The target was a nuclear transport factor 2 family protein from Actinomycetes, possibly a single domain of it.

Target sequence: MDGSEQANTFFKISQLYARQTQAIDEGDIAQYSNTFALQAVIVNTANNSRLIGRDTIHSVAMDNFVARKAIRLQSRHFMFTPLIRYLDNGLIGASSRVLIMQILRHGFASILASVICDDIIVCGAGHEPTIQFRTISLSG

Starting nanobody, numbered sequentially like the target: QVQLVESGGGLVQAGGSLRLSCAASGSIFSKFMMGWYRQAPGKQRELVAAISVDGEAYYADSVKGRFTLSRDNAKNTVYLQMNSLKPEDTAVYYCNVPFMDGYWGQGTQVTVSS

Here is the predicted structure of the unmutated complex.
């Protein structure tokens, strides 16, 4: 893959993450869940729990958003520049740090977590990239 | 690392009570909104109750008046007091910290017999 293709791929993945984090914070759960492949899996490495399939990812994200809205909490997900690895068969590995903040009804902001997202992304020509697997681990 | 540990499930007769606990290890959980979800076999997971760090609570309509959620920030623990239990409350109960993809505990089984 030449440098121009690598730059284009990096741009697409950066845009994927921008859309994803903005969507989850604003409650656009359809846009959030569509950043994942239909049969995507999200794994929490702290306890091996997992979300299997886009519909489950959508349902959990909606429940979480409804819960935050019910108690007037806002989230802010800041996803930092991914480290990209090119894998076989057009798959891409991306490792990113994410800083998650809450905004309370009093206007105070506090840091909730610093996590690492390790993603396997399908990024084919002519298609929007989607996350096939996501592994979440806490840093610290 | 951060871990969520649910406890307090079990078998109880209809009309009885159980108290679930969700203990968080790690320094960050005392600053989180925490929620309880449940999933019965063959059904979708549903939000049962949620509590802010300030103690403000939300309850699903199906449990209002029967369940009470409280928080002990010194112990990094959230409690779900479940009274007047019904067979339809039978489920695995999970605690969760609702950010991006959430942190989920392993779950605790609650079985309510008629």
């Amino acid at each position: 893959m030449d440098g121009s293709e690598q730059a284009n791929t990096f741009f697409k993945i950066s845009q994927l993450y921008a859309r994803q984090t903005q969507a989850i914070d604003e409650g656009d759960i359809a846009q959030y869940s569509n950043t994942f492949a239909l049969q995507a899996v999200i794994v929490n490495t702290a306890n091996n729990s997992r979300l299997i399939g886009r519909d489950t990812i959508h349902s959990v994200a909606m429940d979480n958003f409804v819960a935050r809205k019910a108690i007037r909490l806002q989230s802010r997900h800041f996803m930092f520049t991914p480290l990209i690895r090119y894998l076989d068969n057009g798959l891409i590995g991306a490792s990113s740090r994410v800083l998650i903040m809450q905004i309370l009804r009093h206007g105070f902001a506090s840091i909730l977590a610093s996590v690492i997202c390790d993603d396997i992304i399908v990024c084919g020509a002519g298609h929007e990239p989607t996350i096939q697997f996501r592994t979440i681990s806490l840093s610290g | 690392q951060v871990q969520l540990v649910e406890s307090g499930g079990g078998l109880v007769q209809a009309g009885g009570s159980l108290r679930l606990s969700c203990a968080a290890s790690g320094s960050i959980f005392s600053k989180f909104m925490m929620g309880w979800y449940r999933q019965a076999p063959g059904k979708q997971r549903e939000l049962v109750a949620a509590i802010s760090v300030d103690g403000e609570a939300y309850y699903a309509d199906s449990v209002k008046g029967r369940f009470t959620l409280s928080r002990d920030n010194a112990k990094n623990t959230v409690y779900l007091q479940m009274n007047s239990l019904k067979p339809e409350d039978t489920a695995v109960y999970y605690c969760n910290v609702p950010f991006m993809d959430g942190y989920w505990g392993q779950g605790t089984q609650v079985t309510v017999s008629s």

All structures and outcomes here were computed, so they are predictions of binding and not measurements.

## Design 1: F32Y and A50N

The starting nanobody received F32Y in CDR1 and A50N in CDR2. F32 had rested against target L112 and A113, while A50 only grazed target A67.

Predicted binding was far weaker, and both mutations were dropped. The variant had no reliable pose from which to read contacts. Both changes added a polar group beside nonpolar target side chains, and Asn also needed more room than Ala, but either could have caused the loss.

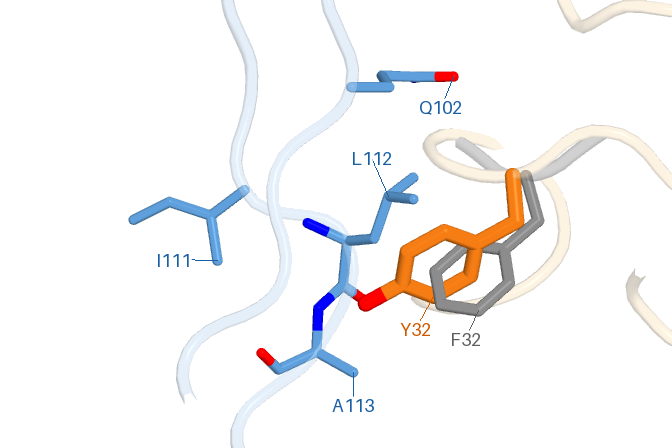
F32Y is laid onto the earlier pose near target Q102, I111, L112 and A113, with the old side chain gray, the new one orange and target residues blue. In every panel, a dashed line is a polar contact in that particular model; the discussion ignores those that don't recur across predictions.

## Design 2: Y58W and Y103S

Again from the start, Y58W enlarged a CDR2 ring that lay on target A70. Y103S removed a CDR3 ring that contacted target N44, V115 and L138.

The calculation disfavored the pair, and neither was kept. The binder's placement was uncertain. Ser probably could not cover the surface that Tyr had, and Trp may have been too bulky beside the target helix, though the two effects were not separated.

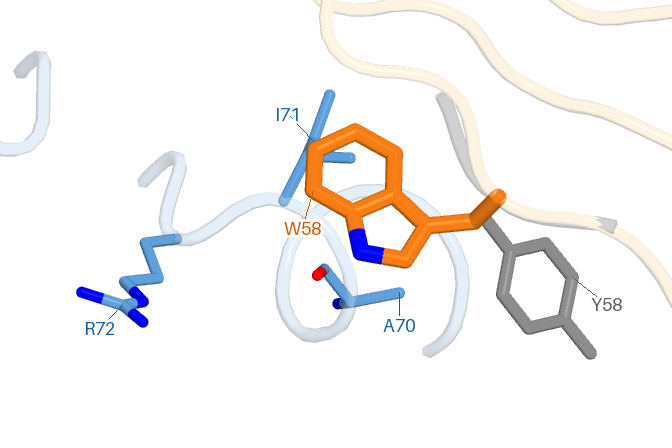
Y58W is overlaid on the earlier pose beside target A70, I71 and R72.

## Design 3: D101L

In CDR3 of the starting nanobody, D101 formed a hydrogen bond with target Y32 and a salt bridge with target R134. It also sat against target I42 and I136.

D101L was predicted to stabilize the complex, and this design became the current lead. L101 packed against target Y32, I42 and L51, and its backbone hydrogen-bonded to target N64. Binder L47, F99 and M100 also gained contacts with target V66, A113 and I100, respectively. The site was largely hydrophobic, so the cost of stripping water from a carboxylate probably outweighed the polar bonds that Asp made there. Leu is similar in shape and carries no such cost.

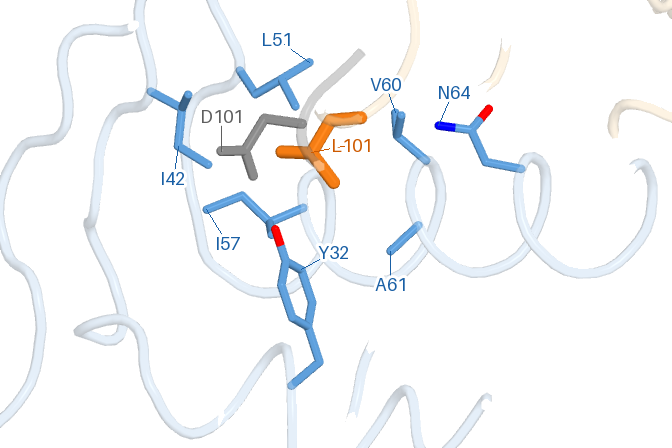
D101L is shown among target Y32, I42, L51, I57, V60, A61 and N64.

## Design 4: V53Q

V53Q put a longer, polar side chain at a CDR2 position where the current lead's Val touched target L104.

Predicted binding was essentially unchanged, and the mutation was not carried forward. Q53 formed a hydrogen bond with target Q102, but binder F99 lost its contacts with target I100 and A113. The new bond may simply have offset the lost packing.

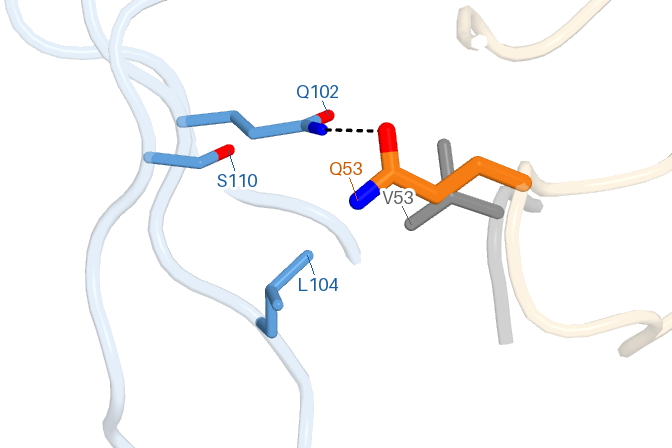
V53Q is shown with target Q102, L104 and S110.

## Design 5: P98Y and Y103M

Both mutations lay in CDR3. In the current lead, P98 sat against target N64 and A67, and Y103 against target N44 and A46.

This design ranked lower and was set aside. Y98 retained only the N64 contact, and M103 touched target N47 in place of the earlier partners. Binder F99 reached target L138, but binder L47 lost target A67 and binder E56 stopped packing against target R105. Replacing the rigid proline may have changed the loop's shape, although the loss of the ring at 103 could also have been responsible.

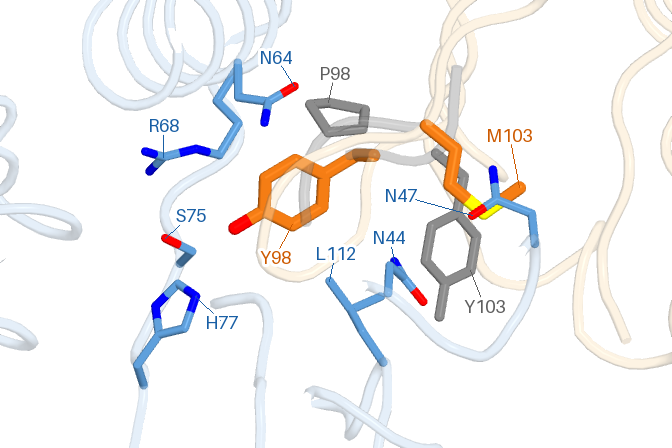
P98Y and Y103M are shown with target N44, N47, N64, R68, S75, H77 and L112.

## Design 6: D54W and E56L

Two acidic CDR2 residues were replaced with hydrophobic ones. D54 had formed a salt bridge with target R105. E56 had formed salt bridges with target R72 and R105 and packed against target I71 and R105.

The predicted effect was strongly negative, so the current lead stayed. No dependable pose emerged. Removing both negative charges opposite an arginine-bearing surface was a plausible cause, as was the bulk of Trp.

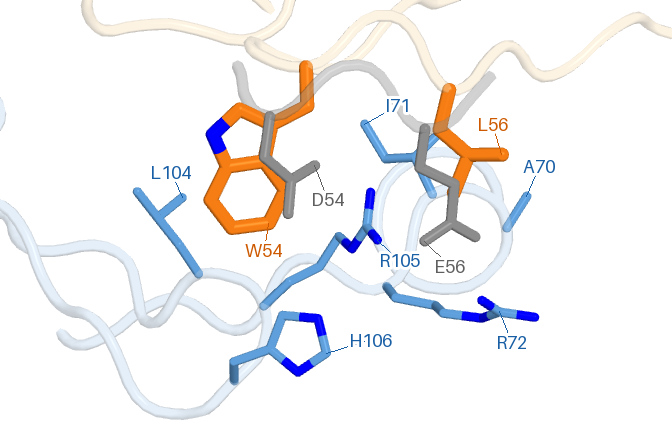
D54W and E56L are shown near target A70, I71, R72, L104, R105 and H106.

## Design 7: S52D

S52D added a negative charge to CDR2, where Ser made only marginal contact with target I71.

The mutation was predicted to destabilize the complex and was discarded. The binder shifted, leaving D52 just brushing target Q102. Binder F32 moved from target L112 to L138, binder L47 reached target I71, and binder Y58 hydrogen-bonded to target Q102. Binder Q1 and M33 lost target A46 and A67, respectively. A carboxylate probably fitted poorly beside the hydrophobic I71, and it found no salt bridge in return.

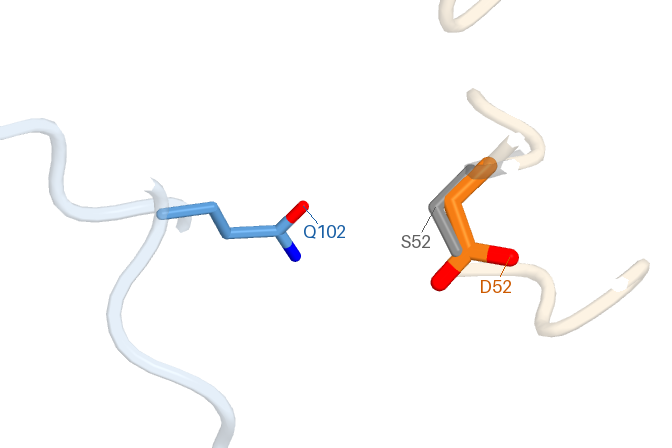
S52D is shown near target Q102, with the old binder laid onto the new pose.

## Design 8: S52P and Y103H

S52P changed the same CDR2 serine at the edge of target I71. Y103H put a smaller ring in place of the CDR3 Tyr that lay on target N44 and A46.

The design ranked about level with the current lead, which was retained. P52 packed against target I71, H103 held no stable contact, and binder E56 lost its interactions with target R72 and R105. Better nonpolar contact at 52 may have balanced these losses, or the lost contacts may have been worth little.

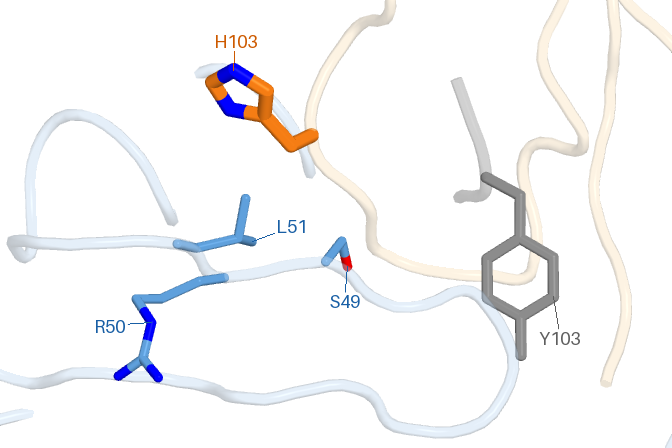
Y103H is shown near target S49, R50 and L51, with the old binder laid onto the new pose.

## Design 9: A50L

A50L enlarged a CDR2 residue that, in the current lead, lay just within reach of target I71.

The calculation strongly disfavored it, and Ala was kept. The complex could not be modelled with confidence. Both polar Asn in design 1 and nonpolar Leu here had accompanied large losses, which suggested a limit on size. Position 50 probably lay too close to the target helix for a larger side chain, despite making so little contact.

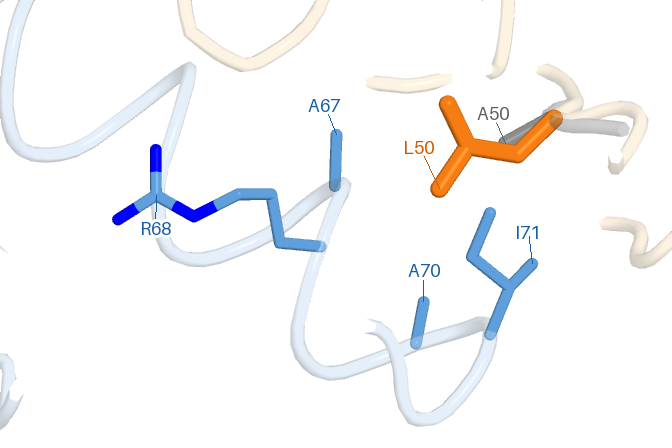
A50L is overlaid on the earlier pose facing target A67, R68, A70 and I71.

## Design 10: M100F

M100F swapped a flexible CDR3 side chain for an aromatic one. Met had contacted target I100, V115 and I136.

The predicted effect was neutral, and Met stayed. F100 lay against target A113 and L138 instead. This broad hydrophobic surface seemed able to accept either side chain, with one set of contacts standing in for another.

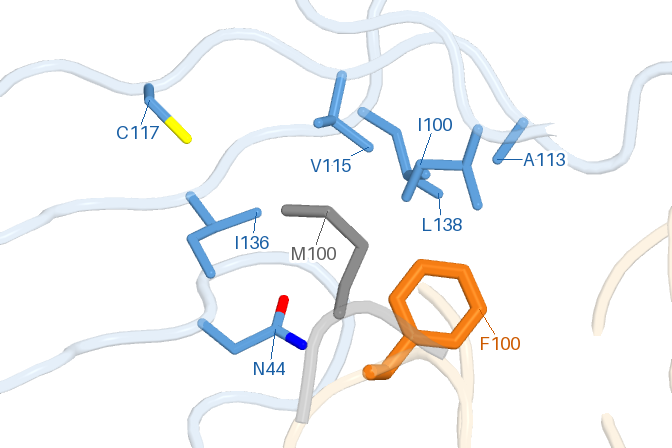
M100F is shown with target N44, I100, A113, V115, C117, I136 and L138.

## Design 11: Y58H and F99Q

Y58H shrank the CDR2 ring on target A70. F99Q made a CDR3 position polar, where Phe had packed against target I100, L112 and A113.

Predicted binding was stronger, and the double mutant became the current lead. H58 still rested on target A70, while Q99 packed against target L73 and L112 and hydrogen-bonded to target Q102. Binder M100 traded target I100 and V115 for A113. Binder L101 gained contact with target V60 and a hydrogen bond from its backbone to target N44. Gln may have suited this mixed polar and nonpolar site and let the loop settle differently, but neither mutation was tested alone.

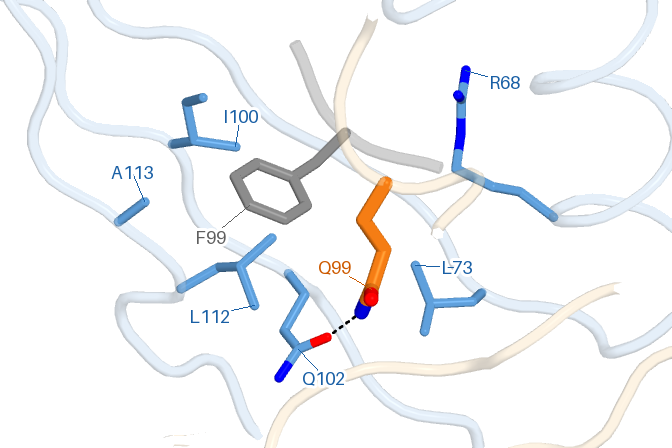
F99Q is shown among target R68, L73, I100, Q102, L112 and A113.

## Design 12: M33A and V53S

M33A shortened a CDR1 side chain that contacted target A67, R68, I71 and L73. V53S changed a CDR2 residue that by then only skimmed target Q102 and L104.

The calculation favored this design, and it took over as the current lead with both mutations. A33 barely reached target I71, and S53 remained at the fringe of target Q102 and L104. The contacts did not explain the gain. Removing Met may have relieved crowding against the helix, or Ser may have suited a partly exposed position better than Val.

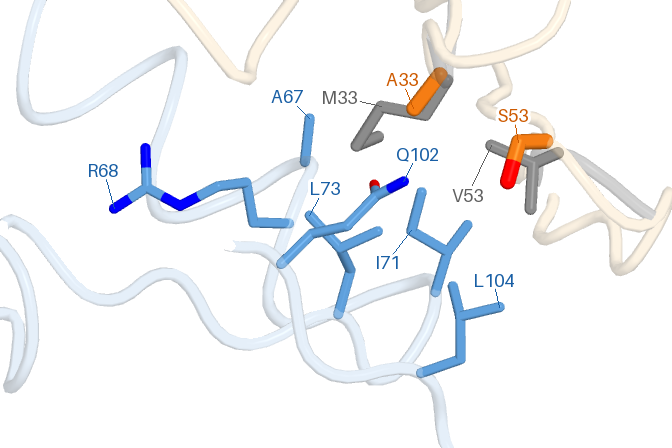
M33A and V53S are shown with target A67, R68, I71, L73, Q102 and L104.

## Design 13: I51T and Y103F

I51T altered a CDR2 residue in slight contact with target I71. Y103F removed the hydroxyl from the CDR3 ring that lay on target N44.

Predicted binding hardly moved, and neither mutation was adopted. T51 remained peripheral, while F103 touched target N44, A46 and N47. Binder D54 and E56 gained packing with target L104 and I71, respectively, and binder M100 lost target A113. The hydroxyl at 103 appeared dispensable. Across the designs, rings there (His, Phe) had come with neutral outcomes and other side chains (Ser, Met) with losses, though always alongside a second mutation.

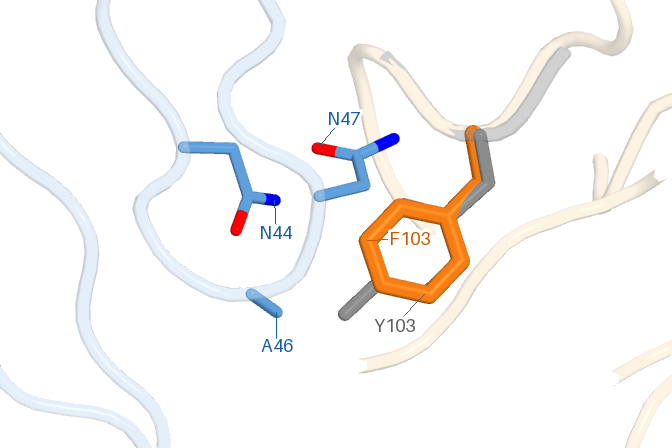
Y103F is shown beside target N44, A46 and N47.

## Design 14: S52T

S52T added a methyl group to the CDR2 serine, which packed against target I71 in the current lead.

The calculation showed no real preference, so Ser was retained. T52 made the same contact. Together with the Pro and Asp variants, this suggested that the position tolerated small, uncharged residues better than a negative charge.

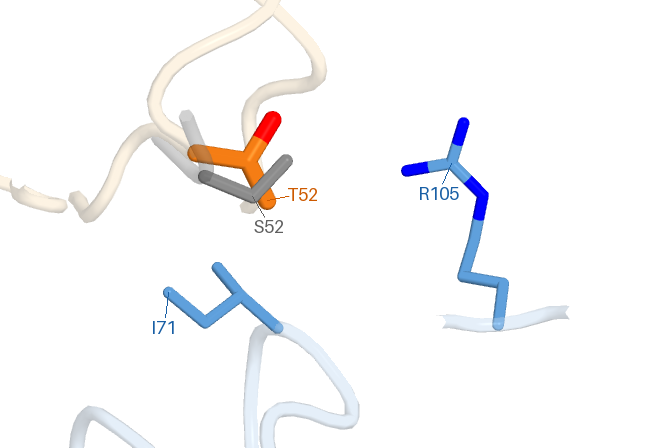
S52T is shown with target I71 and R105.

## Design 15: E56L and Q99I

E56L removed the CDR2 acid that formed salt bridges with target R72 and R105. Q99I replaced the CDR3 Gln that touched target L73 and L112 and hydrogen-bonded to target Q102.

The pair ranked about the same as the current lead and was not kept. L56 packed against target I71, R72 and R105, and I99 against target R68, S75, I100, Q102 and L112. Binder D54 gained contact with target L104, and the backbone of binder P98 bonded to target N64. Hydrogen bonds from binder V2 to target A46 and from binder K31 to target I111 disappeared.

Added packing may have compensated for the lost polar bonds. Because E56L was tolerated here, the large loss in design 6 more likely came from D54W or from removing both acids, although the background also differed.

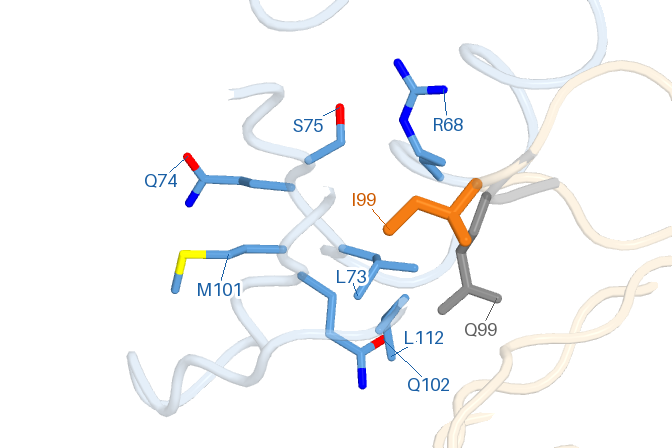
Q99I is shown among target R68, L73, Q74, S75, M101, Q102 and L112.

## The final design and what the predictions favored

Design 12 was the best overall, carrying M33A, V53S, Y58H, F99Q and D101L. Its predicted binding was far stronger than that of the start, and its interface was modelled with confidence.

Final sequence: QVQLVESGGGLVQAGGSLRLSCAASGSIFSKFAMGWYRQAPGKQRELVAAISSDGEAHYADSVKGRFTLSRDNAKNTVYLQMNSLKPEDTAVYYCNVPQMLGYWGQGTQVTVSS

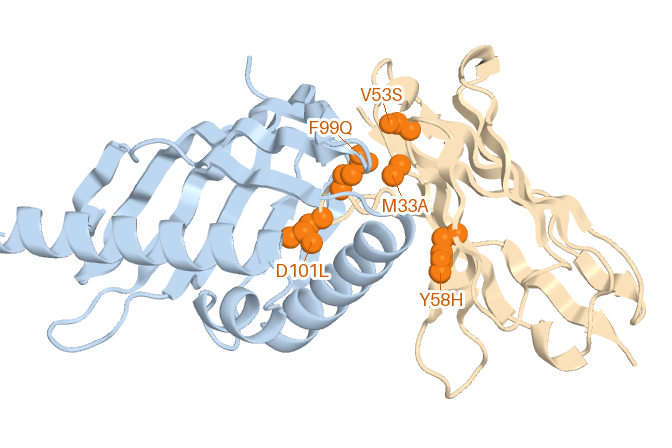
The whole final complex is shown with the target pale blue, the binder pale orange and the side chains that differ from the start as orange spheres.

CDR3 carried much of the modelled interface. The clearest preference was for a hydrophobic residue over Asp at binder position 101, where Leu finally lay against target Y32, V60 and A61. Position 100 accepted Met or Phe, and position 99 accepted Gln or Ile near target Q102 and L112. The paired mutations tentatively supported keeping Pro at 98 and a ring at 103.

Along the target helix from D63 to I71, binder Y37, R45, L47 and W104 supplied framework contacts that were never varied. Facing the end of that helix, the predictions favored Ala at binder position 50 and a small, uncharged residue at 52. Ala at 33, Ser at 53 and His at 58 each belonged to a favored pair. Near target R72 and R105, the E56 salt bridges appeared replaceable in a design that kept D54.

The predictions argued against enlarging binder position 50, placing Asp at 52 or 101, and making both 54 and 56 hydrophobic. Extra contacts alone did not reliably improve predicted binding.